User: How can a small helical binder cover a sheet where nonpolar side chains lie among polar ones, with charges around the rim? The target is a DUF3558 domain-containing protein.

Target sequence: MTKFKYFGLVPIAIISSLGITACSNENSGSPNPIGHSSAAPVPTASNGGQVDWLGSVAACGLLTSQELAVMRVESSGKDQDTAASGATSGCHWDGTAANGAASALSVAVRAGQGIDAVDANGGQLSNGEVNHRPAAQVVDNPSATCMISLAVGPAARVDVTYLIIGATDATEACATDSQIADIVEPKLPEYEG

Starting minibinder: DIDDIVEEILSKLPEPDRKKLKDKVKEMFYKYKRVFDNFGIDDSSKIELLIKYLKYVYNKKQN

The predicted pose of the binder on its target:
């Protein structure tokens, strides 16, 4: 019930409501500092707050070392060259799956491509929500890779991608990727769709 | 280019039998190309991932 029900299934709204929205904090144990703990201080909120955030956010700043450790992901991220991918910012971390296999996590911020532009490229695409935020998922079983794309607005998104080297399907990768997406989602600007 | 990427990966591996490993590295690169192109991983990170995959396969054969 608590696992993959966030994607590709019947009415997801029910599941996200049970994310304990009555929790005092939206996602951090610290004071909610305007929800953008990435590299720079959050710009002044405005109608263009998504645009300001998209232009200043560093993908490597979206996950703290403490958050990464929960998923056995190493604390040091590698800033990505985004020229070929078209992302605005990207980060890549090395990790280890529960069985000891090498794994990897990537986060990409895309200021010009919303979730409706997600290309499955041979994987299985489905649509859903993460904490009431529109999202898309691509499951690629042959490579044991799972991507969850979180809408930032109609034309922008954040991709969270996790893979496990040598696994035979993406089940475990998607479980881990969902946990990471749950951590990242509250840090994004409020979706205004 | 794939040949340049493969040579860089091979240069980071122990000496034995680079020629034999070259074909395996190219096979793995094409196997994961779809993932790499779709998910926005840059070339440096692609090389590191392929090295990890090659080590996984190699260690499996040793055991």

Expert: The task is to bury nonpolar surface while finding partners for polar groups. All structures and outcomes here are computed predictions, not measurements. Each variant is compared with the template, the best design so far. Residues numbered up to 63 below are the binder's, and all higher numbers are the target's.

User: Would Phe39 to Val with Leu49 to Gly bind more weakly or more strongly?

Expert: Much more weakly, by prediction. Loop residue Phe39 rests on the target's Thr145, Met147 and Thr161, while Leu49 in helix 3 covers His92, Ala104 and Leu163. Shrinking both probably removes too much packing, though the variant has no reliable pose to inspect.

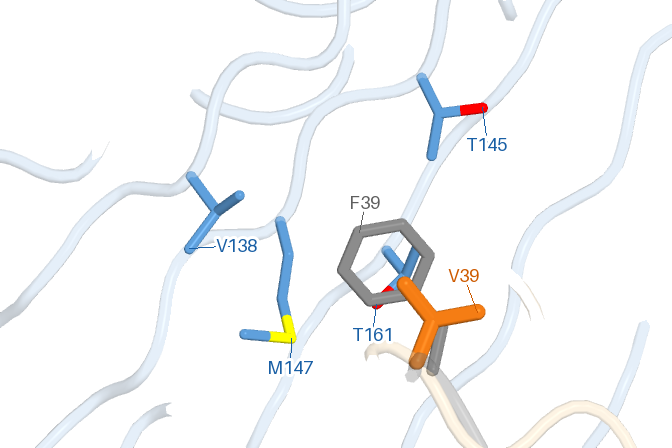
Phe39 to Val overlaid on the earlier pose, with the old side chain gray, the new orange, and target Thr145, Met147 and Thr161 blue. The close-ups each come from a single predicted structure, whose polar contacts are dashed; the discussion ignores those that don't recur across predictions.

User: Evaluate Glu7 to Ala, Ser45 to Thr and Leu49 to Ile: better, worse or equivalent?

Expert: A better predicted binder, and the new template. Thr45 keeps the hydrogen bond to target Gln80 and adds packing there, plausibly through its extra methyl. Ile49 retains His92 and Ala104 but leaves Leu163, and position 7 has no lasting target contact. No single mutation can be credited.

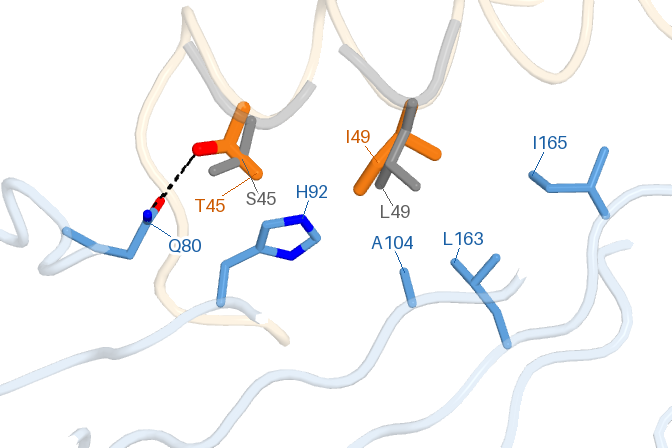
Leu49 to Ile and Ser45 to Thr, with target Gln80, His92 and Ala104.

User: Are Glu48 to Tyr, Tyr53 to Ile and Tyr56 to Gln likely to harm binding?

Expert: Yes, harm is predicted. In helix 3, position 48 trades a salt bridge with target Lys78 for a hydrogen bond to Asp94. Ile53 and Gln56 still touch Ile165, but Tyr56's packing and backbone hydrogen bond at Gly166 disappear, which may contribute.

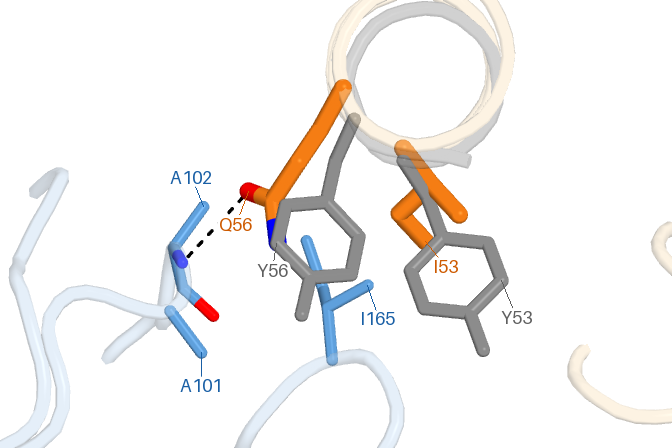
Tyr56 to Gln and Tyr53 to Ile near target Ala102 and Ile165, with the old binder overlaid on the new pose.

User: Would Val35 to Ala, Phe39 to Met, Ile41 to Leu and Asn63 to Gln weaken or strengthen binding?

Expert: Probably neither; predictions are roughly equal, so the template stays. Met39 leaves target Thr145 but gains Ala104, Leu105 and a backbone hydrogen bond to Ser106. Ala35 loses Asp140, position 41 moves from Gln80 to His92, and position 63 stays unengaged. Gains and losses may cancel.

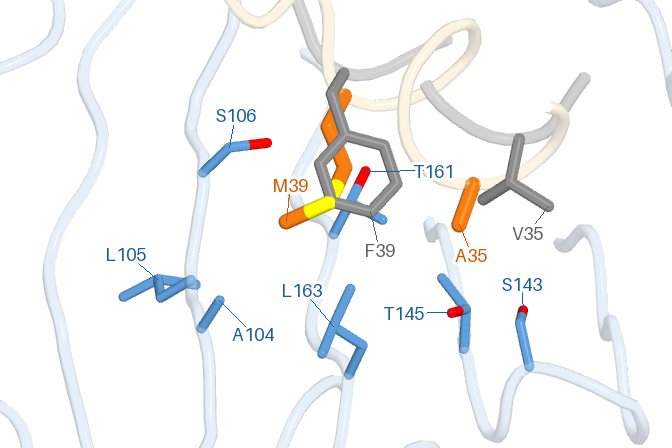
Phe39 to Met and Val35 to Ala, with target Ala104, Ser106 and Thr145.

User: How do Asp42 to Tyr and Glu48 to Asp rate together?

Expert: As a worse predicted binder. Loop residue Tyr42 reaches target Thr82, Ser85, Ala87 and Arg110, but gives up aspartate's hydrogen bond to the Asp81 backbone. Asp48 keeps the Lys78 salt bridge. The short polar link may be worth more than the added surface.

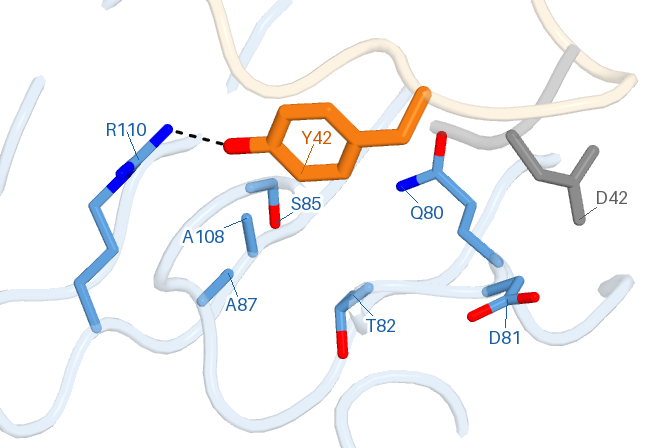
Asp42 to Tyr, with target Asp81, Thr82 and Arg110.

User: Is Lys31 to Asn with Gly40 to Val likely to be harmful?

Expert: No, it is predicted to help and becomes the template. Gly40 only grazes the target, whereas valine settles against Thr82, Ser85, Ala87 and Ala108, plausibly filling space among these small side chains. Asn31 in helix 2 still touches Pro142 but lacks lysine's hydrogen bond to its backbone.

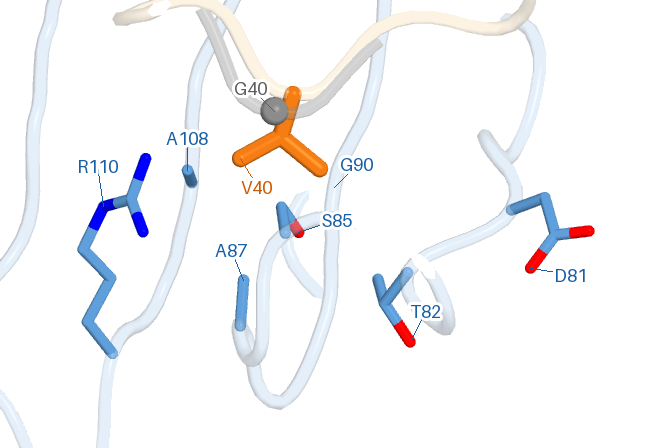
Gly40 to Val, with target Thr82, Ser85, Ala87 and Ala108.

User: Would Asp42 to Ser with Tyr53 to Asn bind more weakly or more strongly?

Expert: Far weaker binding is expected. Ser42 keeps its backbone hydrogen bond to target Gln80 but loses Asp81. Asn53 still meets Ile165, yet the bonds from Thr45 to Gln80 and Tyr56 to Gly166 vanish, suggesting that both patches loosen.

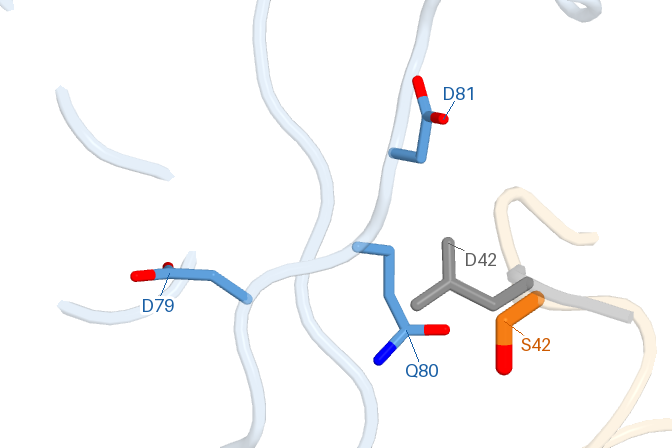
Asp42 to Ser, with target Asp79, Gln80 and Asp81.

User: Evaluate Phe39 to Tyr, Asp42 to Leu, Glu48 to Ala and Lys52 to Thr.

Expert: A far worse predicted binder. No dependable pose emerges, so explanations are tentative. The mutations remove side chains that bond to the target's Asp81 backbone, Lys78 and Asp94, and add a hydroxyl that could be costly to bury near Thr161 and Leu163.

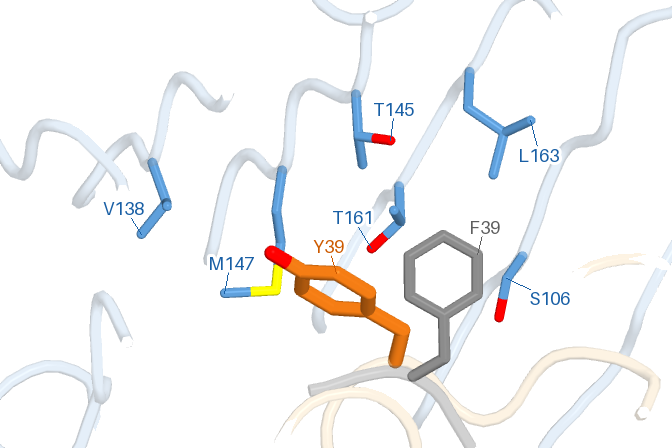
Phe39 to Tyr, with target Ser106, Thr145, Thr161 and Leu163.

User: Should Asp37 to Lys with Phe39 to Met hurt binding?

Expert: No, a benefit is predicted, and both join the template. Lys37 in helix 2 lies against target Asn121, which aspartate hardly reached. Met39 keeps Thr161 but loses Ser106, Thr145 and Leu163, so contacts alone do not explain the gain.

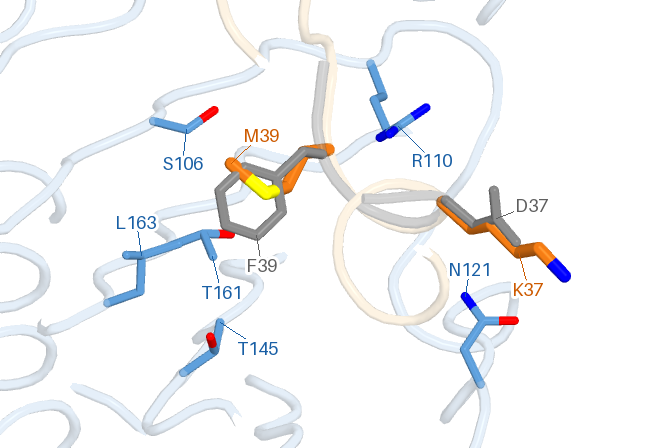
Phe39 to Met and Asp37 to Lys, with target Asn121 and Thr161.

User: Would Asp3 to Glu with Ile41 to Leu be weaker or stronger?

Expert: About equal in the predictions, leaving the template unchanged. Position 3 makes no stable target contact. Leu41 reaches target His92 where isoleucine only brushed Gln80, without evident benefit.

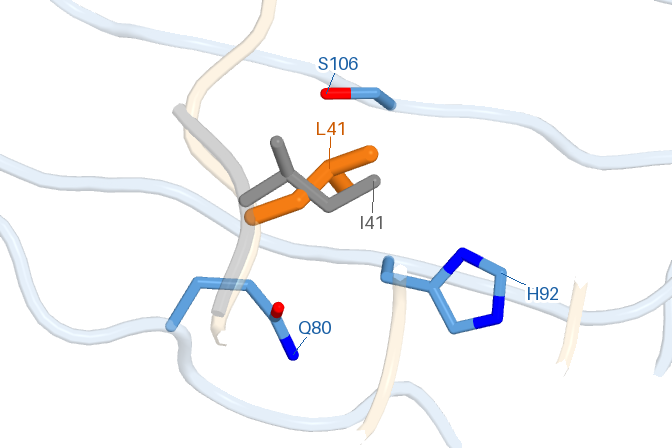
Ile41 to Leu, with target Gln80, His92 and Ser106.

User: Take Arg34 to Asp, Lys37 to Arg, Glu48 to Leu and Tyr53 to Asp: better, worse or equivalent?

Expert: Far worse, as modelled. Asp34 in helix 2 loses arginine's salt bridge to target Asp140 and may repel it. Arg37 scarcely meets Asn121, Leu48 loses Lys78, and Asp53 puts a charge against nonpolar Ile165. Any of these could contribute.

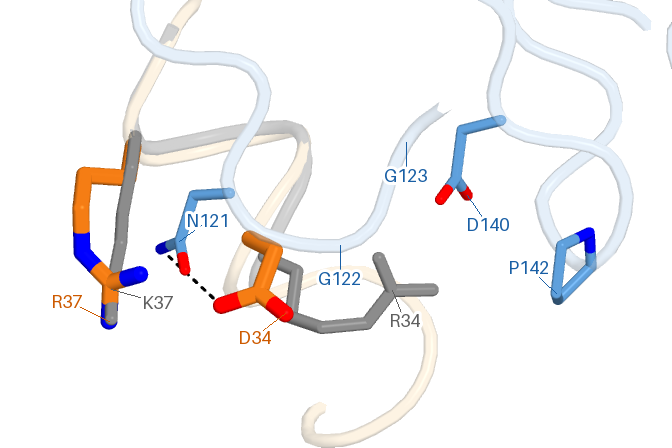
Arg34 to Asp and Lys37 to Arg, with target Asn121 and Asp140.

User: Are Arg34 to Glu, Met39 to Tyr and Ile49 to Ser likely to be harmful?

Expert: Yes, severe harm is predicted, with no trustworthy pose. Glutamate cannot replace arginine's pairing with target Asp140, tyrosine may fit poorly by Thr161, and serine offers Ala104 little nonpolar surface. Their effects cannot be separated.

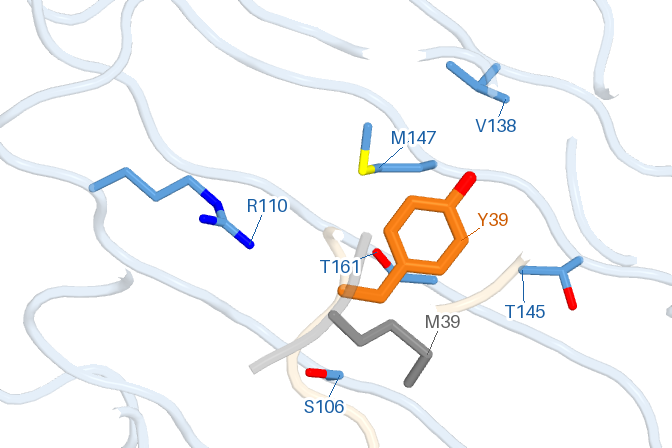
Met39 to Tyr, with target Thr145, Met147 and Thr161.

User: Would Tyr32 to Phe, Ile41 to Leu and Tyr53 to His weaken or strengthen binding?

Expert: Weaken it, the prediction says. Phe32 keeps target Ser143, His53 keeps Ile165, and Leu41 again reaches His92. Binder Asn31 loses Pro142, but packing grows elsewhere, so the contacts give no clear cause.

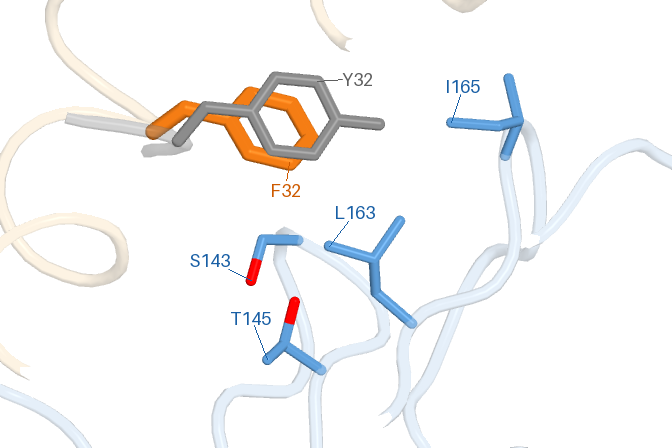
Tyr32 to Phe, with target Ser143, Leu163 and Ile165.

User: Evaluate Ile5 to Tyr, Glu48 to Lys, Tyr53 to His and Lys61 to Leu.

Expert: A better predicted binder, and all four carry forward. Glu48 paired with target Lys78 but sat near the like-charged Asp94. In a shifted pose, Lys48 forms a salt bridge with Asp94, a plausible but unisolated source of the gain. His53 stays on Ile165, while positions 5 and 61 have no persistent target contact.

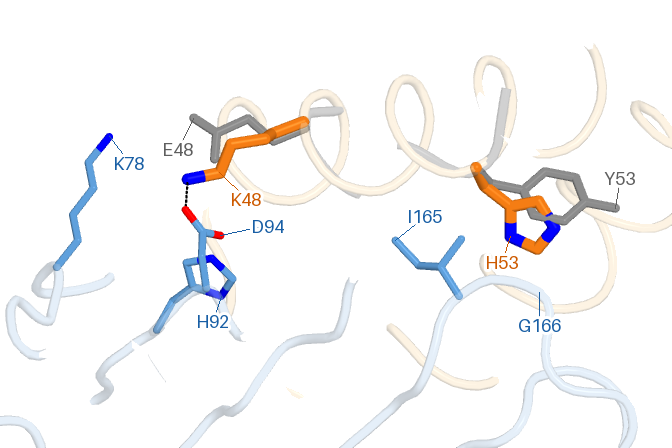
Glu48 to Lys and Tyr53 to His, with target Lys78, Asp94 and Ile165.

User: Are Tyr32 to Leu, Arg34 to Lys, Lys37 to Gln and Tyr56 to Thr likely to hurt?

Expert: Yes, weaker binding is predicted, and the pose moves. Lys34 stays positive yet loses target Asp140, suggesting that arginine's reach and shape matter. Thr56 only skims Ile165 and Gly166 and lacks tyrosine's hydrogen bond. Positions 32 and 37 are marginal contacts before and after.

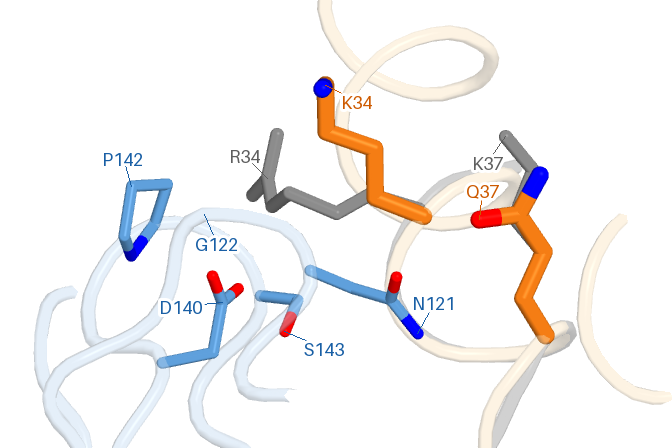
Arg34 to Lys and Lys37 to Gln, with target Asn121, Gly122 and Asp140.

User: Which design comes out best overall?

Expert: The template that introduces Lys48, predicted to bind far better than the start, with a confidently modelled interface.

Its sequence: DIDDYVAEILSKLPEPDRKKLKDKVKEMFYNYKRVFKNMVIDDSTKIKILIKHLKYVYNKLQN

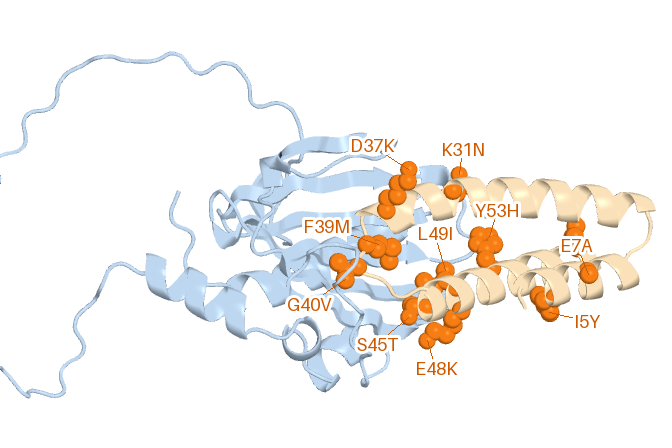
The final complex, with the target pale blue, the binder pale orange and side chains changed from the start as orange spheres.

User: What does this target want from a binder?

Expert: The predictions favor medium-sized nonpolar side chains over the sheet: Met39 on target Thr161, Val40 by Ala87 and Ala108, Ile49 on Ala104, and Val35 on Thr145. Around these they favor positive charges facing the target's acids, with Arg34 at Asp140 and both Lys48 and Lys52 at Asp94. Hydrogen bonds complete the interface, from Asn38 to Asp119 and Asn121, Asp42 and Thr45 to the Gln80 loop, and Tyr56 to Gly166.

They disfavor variants with acids at 34, tyrosine at 39, glycine or serine at 49, or replacements for Asp42 or Tyr56. Every variant combines mutations, so these preferences remain inferences.